Residue Changes in a Minibinder Modeled Against a DNA-Binding NtrC Family Response Regulator

The target is a DNA-binding NtrC family response regulator from Sphingobacteriaceae; the sequence used may be one domain of it. The binder is a minibinder of 64 residues.

Target sequence: MNAAFDKKIFIVDDDPFLTAMLEQILMEIGFTNLDLFADGKSCIQNIHQKPEIIFLDYQMEEMNGLDVLKKIKENSPETAVIFTTALEDLSIAMQSITHGSCDFLLKKNISRKEVESILSEILN

Starting binder sequence: MTTEQKKKMYRAAARVALRFLRDNPTPEFGDEALRLFDEMGGANFPEERRNFVEGIERILRENA

Every structure and every binding outcome below is a computed estimate, not a measurement, and would need experimental confirmation.

The target site combines a greasy surface with a charged rim. L90, A93, M94, I97 and T98 lie on one target helix, and F104 and L106 on a neighboring strand. Around them sit the acidic residues E88, D89, D103, E114 and E121, with K108 and N109 close by. The starting binder covers this site with two helices. On helix 1, M9, A12, A13, V16, A17 and F20 make nonpolar contacts, while R15, R19 and D23 form salt bridges. On helix 2, F29, L36 and M40 reach L90, S91, M94 and T98. Each variant is compared with the baseline, the best design so far, and a change is carried forward only if it is predicted to improve on it.

1. When A17W is modeled, the complex with the target is strongly destabilized. In the baseline, A17 sits on binder helix 1 and its small methyl side chain rests against target M94. With W17 the model no longer settles on a trustworthy placement, so no new contacts can be read. The likely reason is size: a large indole probably does not fit where alanine lies close to the target helix. The baseline keeps A17.

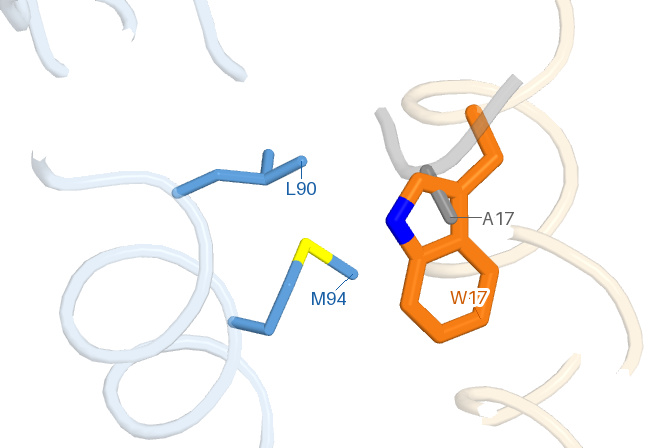
Close-up of A17W, with the old side chain in gray, the new one in orange and target residues L90 and M94 in blue. Only one of the repeated predictions is pictured each time, with dashes for its possible hydrogen bonds; the description keeps to bonds found in a majority of the models.

2. Outcome of E32Y: predicted to leave the complex with the target essentially unchanged. E32 is on binder helix 2 and has no steady contact with the target in the baseline. Y32 does gain one, laying its ring against L90. An aromatic ring suits a leucine, but this added contact at the edge of the site presumably contributes little. The baseline keeps E32.

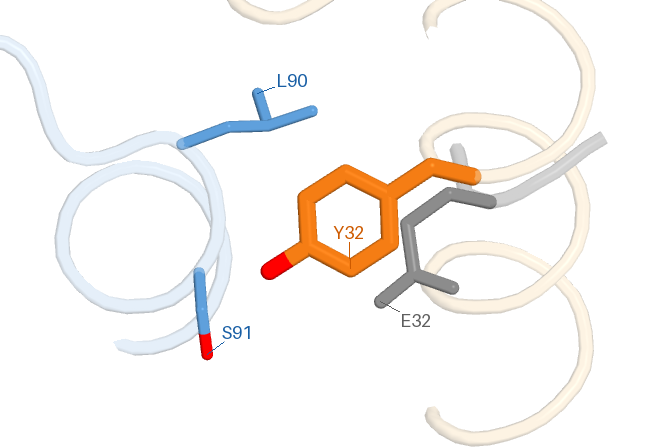
Close-up of E32Y, with target residues L90 and S91.

3. In terms of binding the target, R15Y presumably makes the binder inferior to the baseline. R15, on binder helix 1, forms salt bridges with target D103 and E121 and also lies along E121. Y15 keeps no steady contact with the target. Two contacts elsewhere disappear as well: A12 with I97, and the salt bridge between D23 and K108. Tyrosine is polar but uncharged, so it probably cannot replace arginine's positive charge between two acids. R15 stays.

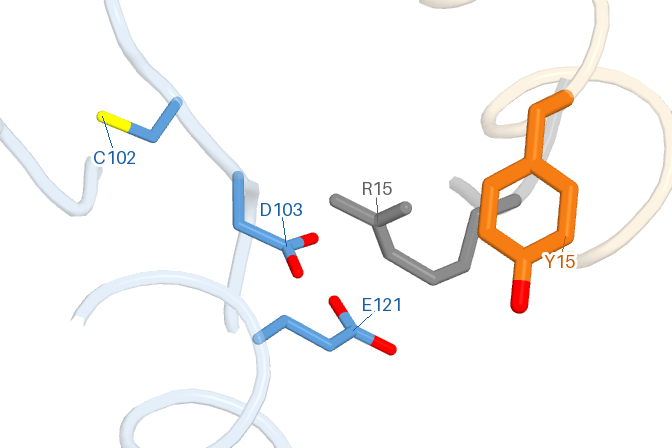
Close-up of R15Y, with target residues C102, D103 and E121.

4. The complex between the target and the A12F variant is predicted to bind less tightly than the baseline. A12, on binder helix 1, makes a compact contact with target I97. F12 is much larger, yet it only grazes I97 and C102. Nearby, M9 loses T98, R15 loses its salt bridge with D103, and V16 loses A93. The bulk of the phenylalanine ring probably disturbs a closely fitted stretch of the helix, costing neighboring contacts without making a good one of its own. A12 stays.

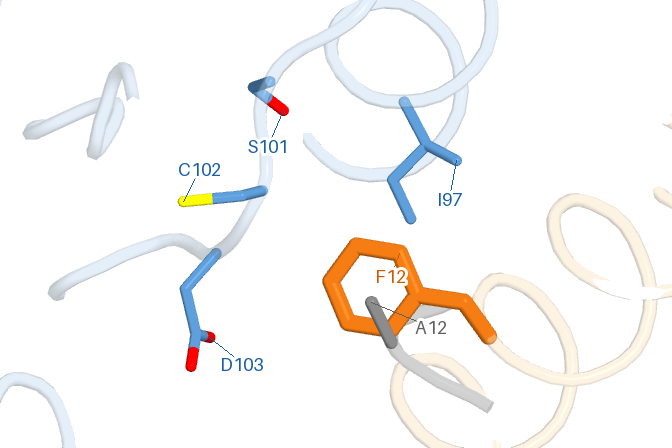
Close-up of A12F, with target residues I97, S101, C102 and D103.

5. F20E was evaluated for its effect on binding to the target, and the predicted call is strongly unfavorable. F20 is the broadest nonpolar contact on binder helix 1, touching E88, D89, L90, A93, F104 and L106 of the target. With E20 the model gives no reliable placement. Glutamate puts a negative charge where an aromatic ring met greasy residues, and it does so beside the target acids E88 and D89. Both the lost ring and the added charge plausibly count against it. F20 stays.

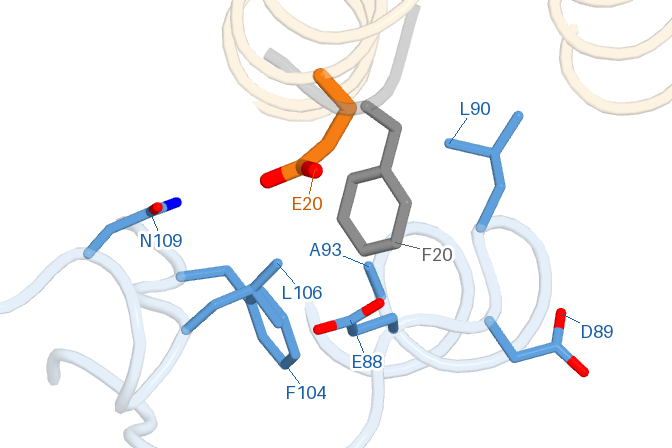
Close-up of F20E, with target residues E88, D89, L90, A93, F104, L106 and N109.

6. Logged Y10L. Predicted affinity for the target: maintained, with about the same standing as the baseline. Y10 is on binder helix 1 but has no steady contact with the target, and neither does L10. The one recorded difference is at R15, which loses its salt bridge with E121 while the outcome holds level. Because residue 10 does not touch the target in either form, exchanging an aromatic side chain for an aliphatic one probably matters little to binding. The baseline keeps Y10.

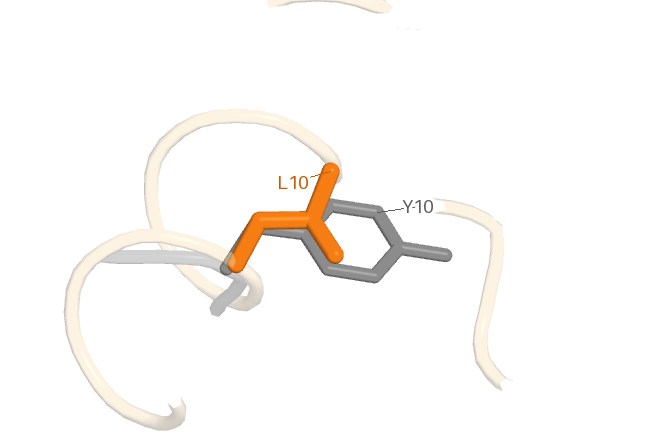
Close-up of Y10L, where no target residue is close enough to be drawn.

7. When M40L is modeled, the complex with the target is predicted to be essentially unaffected. M40, on binder helix 2, touches M94 and T98 of the target, and L40 touches the same pair. Elsewhere F37 gains a contact with M94, while R15 loses its salt bridge with E121. Methionine and leucine are both nonpolar and similar in size, which probably explains why either serves here. The baseline keeps M40.

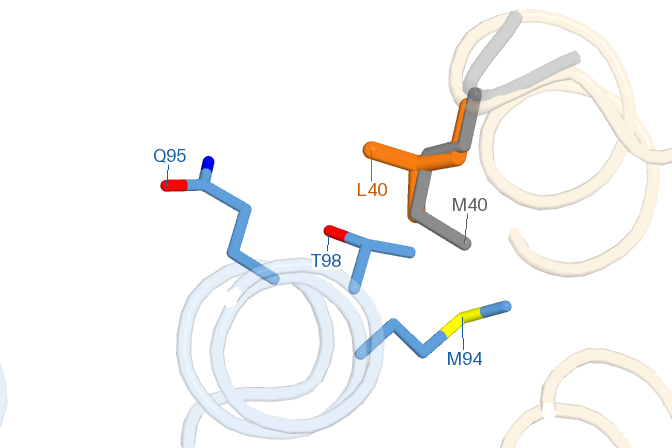
Close-up of M40L, with target residues M94, Q95 and T98.

8. Outcome of R19K: predicted to leave the complex with the target about as it was. R19, on binder helix 1, forms salt bridges with target D103 and E114, and its side chain hydrogen-bonds to the backbone of F104. K19 reproduces all of these interactions. Lysine carries the same positive charge as arginine, so it is presumably an adequate partner for the two acids. The baseline keeps R19.

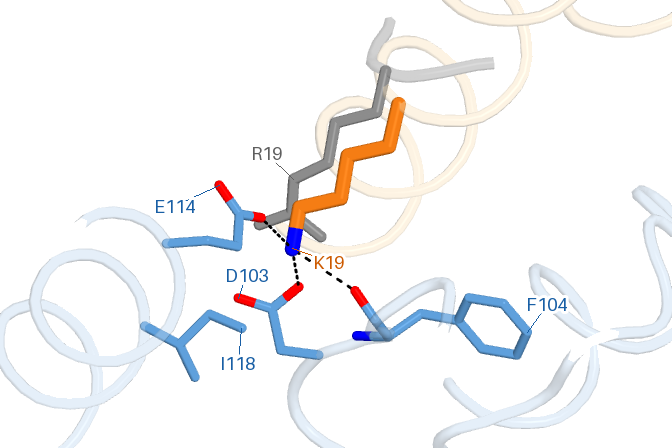
Close-up of R19K, with target residues D103, F104, E114 and I118.

9. In terms of binding the target, D23N presumably makes the binder superior to the baseline. D23 lies toward the end of binder helix 1 and forms a salt bridge with target K108. N23 gives that up and instead hydrogen-bonds to target N109. Losing a salt bridge might be expected to hurt, so the contacts alone do not settle the matter. One possible reason is that removing a negative charge suits a site with so many acids around it. D23N is carried forward, and the baseline now has N23.

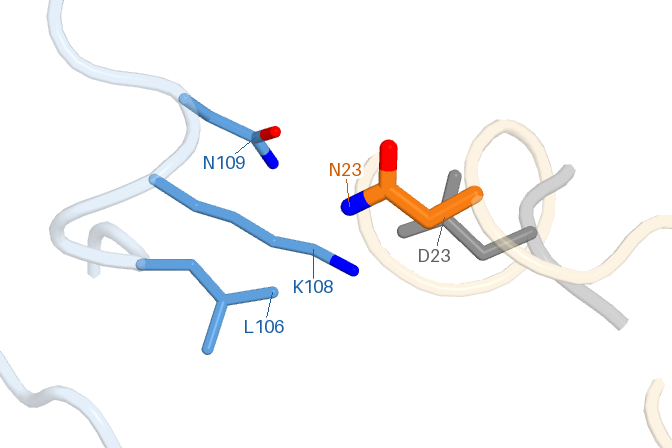
Close-up of D23N, with target residues L106, K108 and N109.

10. The complex between the target and the E32Y variant, now built on the N23 baseline, is predicted to bind about as tightly as that baseline. E32 on binder helix 2 makes only slight contact with target L90, and Y32 turns this into a fuller one. In exchange, V16 on helix 1 loses A93. The result matches the earlier test of the same change: an aromatic ring against L90 is accepted, but the extra contact probably adds little. The baseline keeps E32.

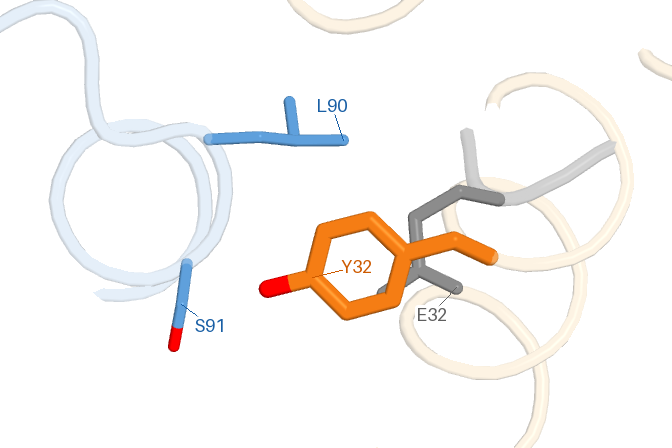
Close-up of E32Y in the N23 background, with target residues L90 and S91.

11. R15F was evaluated for its effect on binding to the target, and the predicted call is strongly unfavorable. In the current baseline R15 forms salt bridges with D103 and E121, lies along E121, and hydrogen-bonds through its side chain to the backbone of C102. With F15 the model finds no dependable placement. Phenylalanine has neither charge nor polar groups, so it presumably can satisfy none of these polar partners. R15 stays.

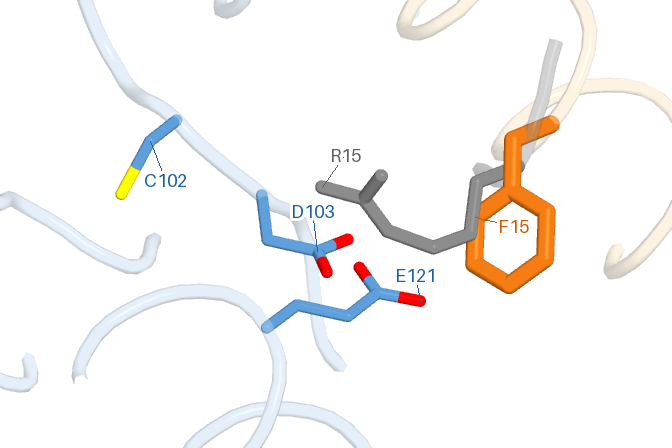
Close-up of R15F, with target residues C102, D103 and E121.

12. Logged A33W. Predicted affinity for the target: much worsened. A33 is on binder helix 2, where its small side chain lightly meets L90 and M94 of the target. Once W33 is in place, the model no longer gives a placement that can be trusted. As with tryptophan at position 17, the likely problem is bulk, here forced into a spot where the second helix runs close to the target. A33 stays.

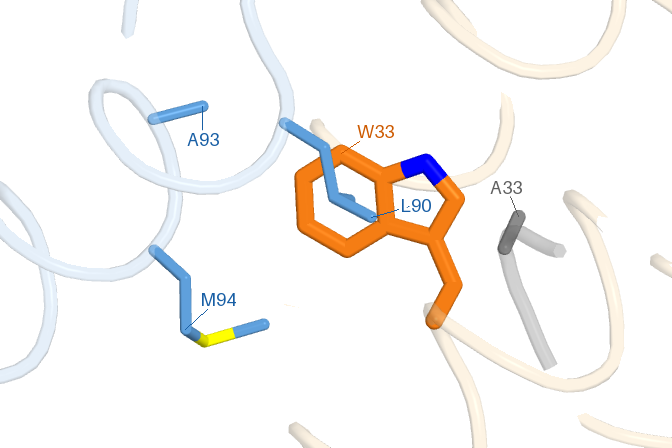
Close-up of A33W, with target residues L90, A93 and M94.

13. When L36V is modeled, the complex with the target is predicted to be destabilized. L36, on binder helix 2, touches L90, S91 and M94 of the target. V36 keeps only M94. F37 picks up a contact with M94, but A13 on helix 1 loses I97. Valine is nonpolar like leucine but shorter, so it probably fails to fill the space that leucine covers. L36 stays.

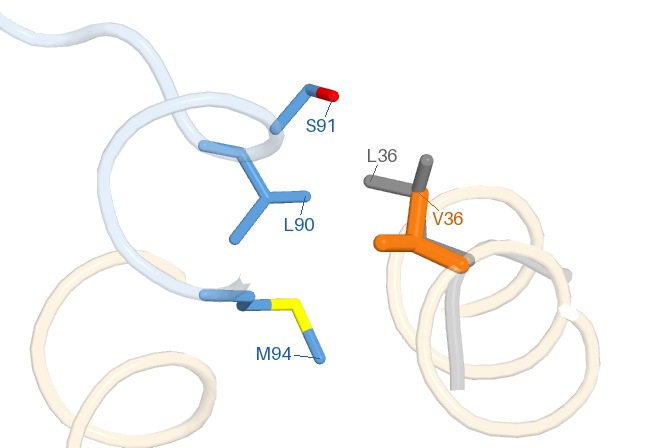
Close-up of L36V, with target residues L90, S91 and M94.

14. Outcome of F29Y: predicted to stabilize the complex with the target. F29, at the start of binder helix 2, rests its ring on target L90, and Y29 does the same. The listed contacts are therefore identical and do not explain the gain. Tyrosine keeps the aromatic ring and adds a polar hydroxyl, which is at least compatible with the position. F29Y is carried forward, and the baseline now has N23 and Y29.

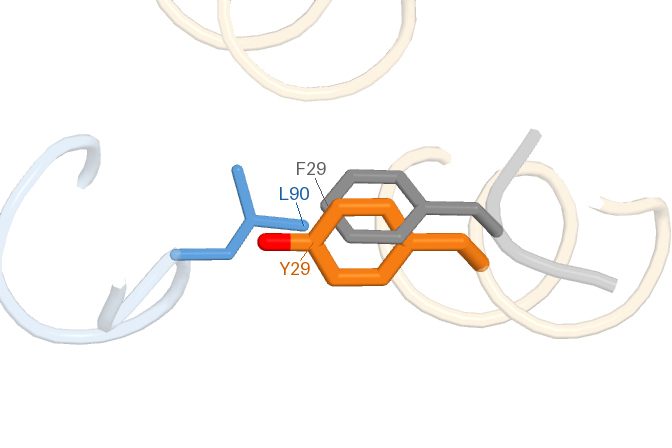
Close-up of F29Y, with target residue L90.

15. In terms of binding the target, F20K presumably makes the binder far inferior to the baseline. F20 still spans E88, D89, L90, A93, F104 and L106 of the target. With K20 the model offers no reliable placement. Lysine's positive charge might have been thought to suit E88 and D89, yet the variant fares as badly in prediction as the one with glutamate. Opposite charges fail alike, so the loss of the large nonpolar ring is the likelier cause. F20 stays.

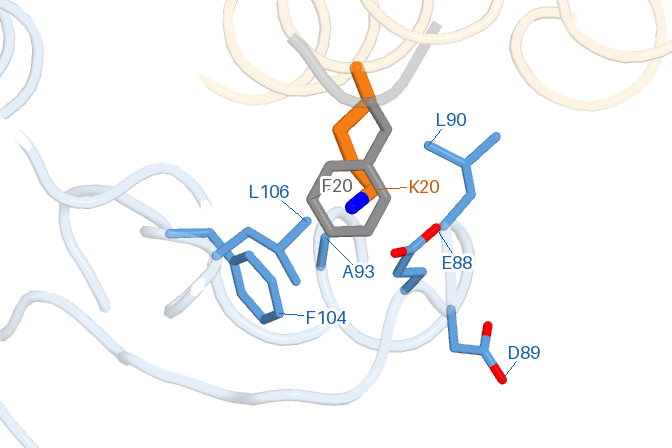
Close-up of F20K, with target residues E88, D89, L90, A93, F104 and L106.

16. The complex between the target and the R15S variant is predicted to bind much less tightly than the baseline. In this baseline R15 forms a salt bridge with D103 and hydrogen-bonds to the backbone of C102. S15 has no steady contact with the target. Elsewhere V16 loses D103, R19 loses its salt bridge with E114, and N23 loses K108. Serine is polar but small and uncharged, so it presumably replaces neither the reach nor the charge of arginine. R15 stays.

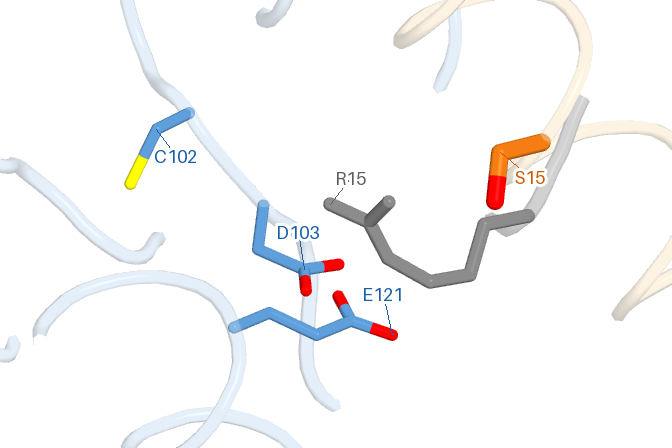
Close-up of R15S, with target residues C102, D103 and E121.

17. A14R was evaluated for its effect on binding to the target, and the predicted call is favorable. A14 is on binder helix 1 without steady contact with the target, and R14 has none either. Around it, A13 shifts from I97 to M94 and F52 on helix 3 gains M94, while V16 loses A93 and N23 loses K108. This mixed exchange does not clearly explain the gain. An added positive charge may suit the acidic surroundings at a distance, though that is only an inference. A14R is carried forward.

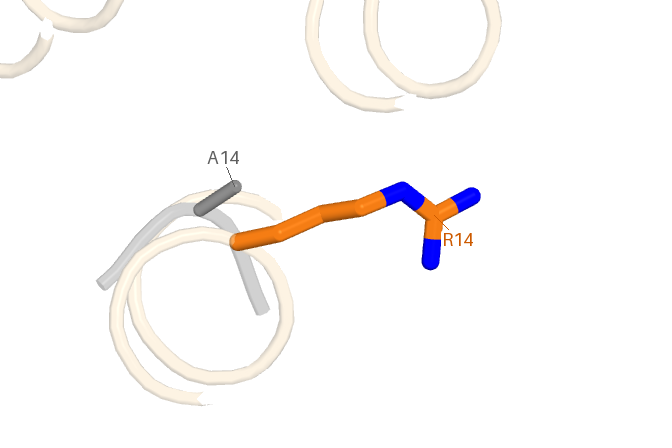
Close-up of A14R, where no target residue is close enough to be drawn.

The overall best design is the last baseline, which carries A14R+D23N+F29Y. It is predicted to be far better than the starting design, and its modeled interface is confident.

Final binder sequence: MTTEQKKKMYRAARRVALRFLRNNPTPEYGDEALRLFDEMGGANFPEERRNFVEGIERILRENA

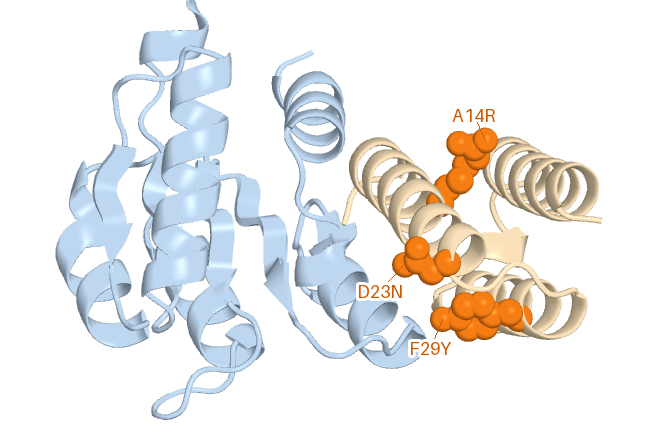
The whole final complex, with the target in pale blue, the binder in pale orange and the side chains that differ from the start shown as orange spheres.

What this target wants from a binder, as far as the predictions go, is a nonpolar center held by positive charges at its acidic rim. At position 20 they favor a large aromatic side chain over L90, A93, F104 and L106; a charge of either sign there is strongly disfavored. At position 15 they favor arginine, facing D103 and E121, since tyrosine, phenylalanine and serine all lose ground. Position 19 needs a positive charge for D103 and E114, and lysine does about as well as arginine.

On helix 2, leucine is favored over the shorter valine at position 36, while position 40 accepts either methionine or leucine against M94 and T98. Position 29 calls for an aromatic ring on L90, with tyrosine favored over phenylalanine for reasons the contacts do not show. Where the helices run close to the target, side chains should stay small: phenylalanine at 12 and tryptophan at 17 or 33 are all disfavored.

At position 23, near K108 and N109, neutral asparagine is favored over aspartate. Arginine is favored over alanine at position 14 despite having no direct contact, so its benefit is the least explained. Changes at positions 10 and 32 make little predicted difference, a reminder that an added contact at the edge need not bring a gain.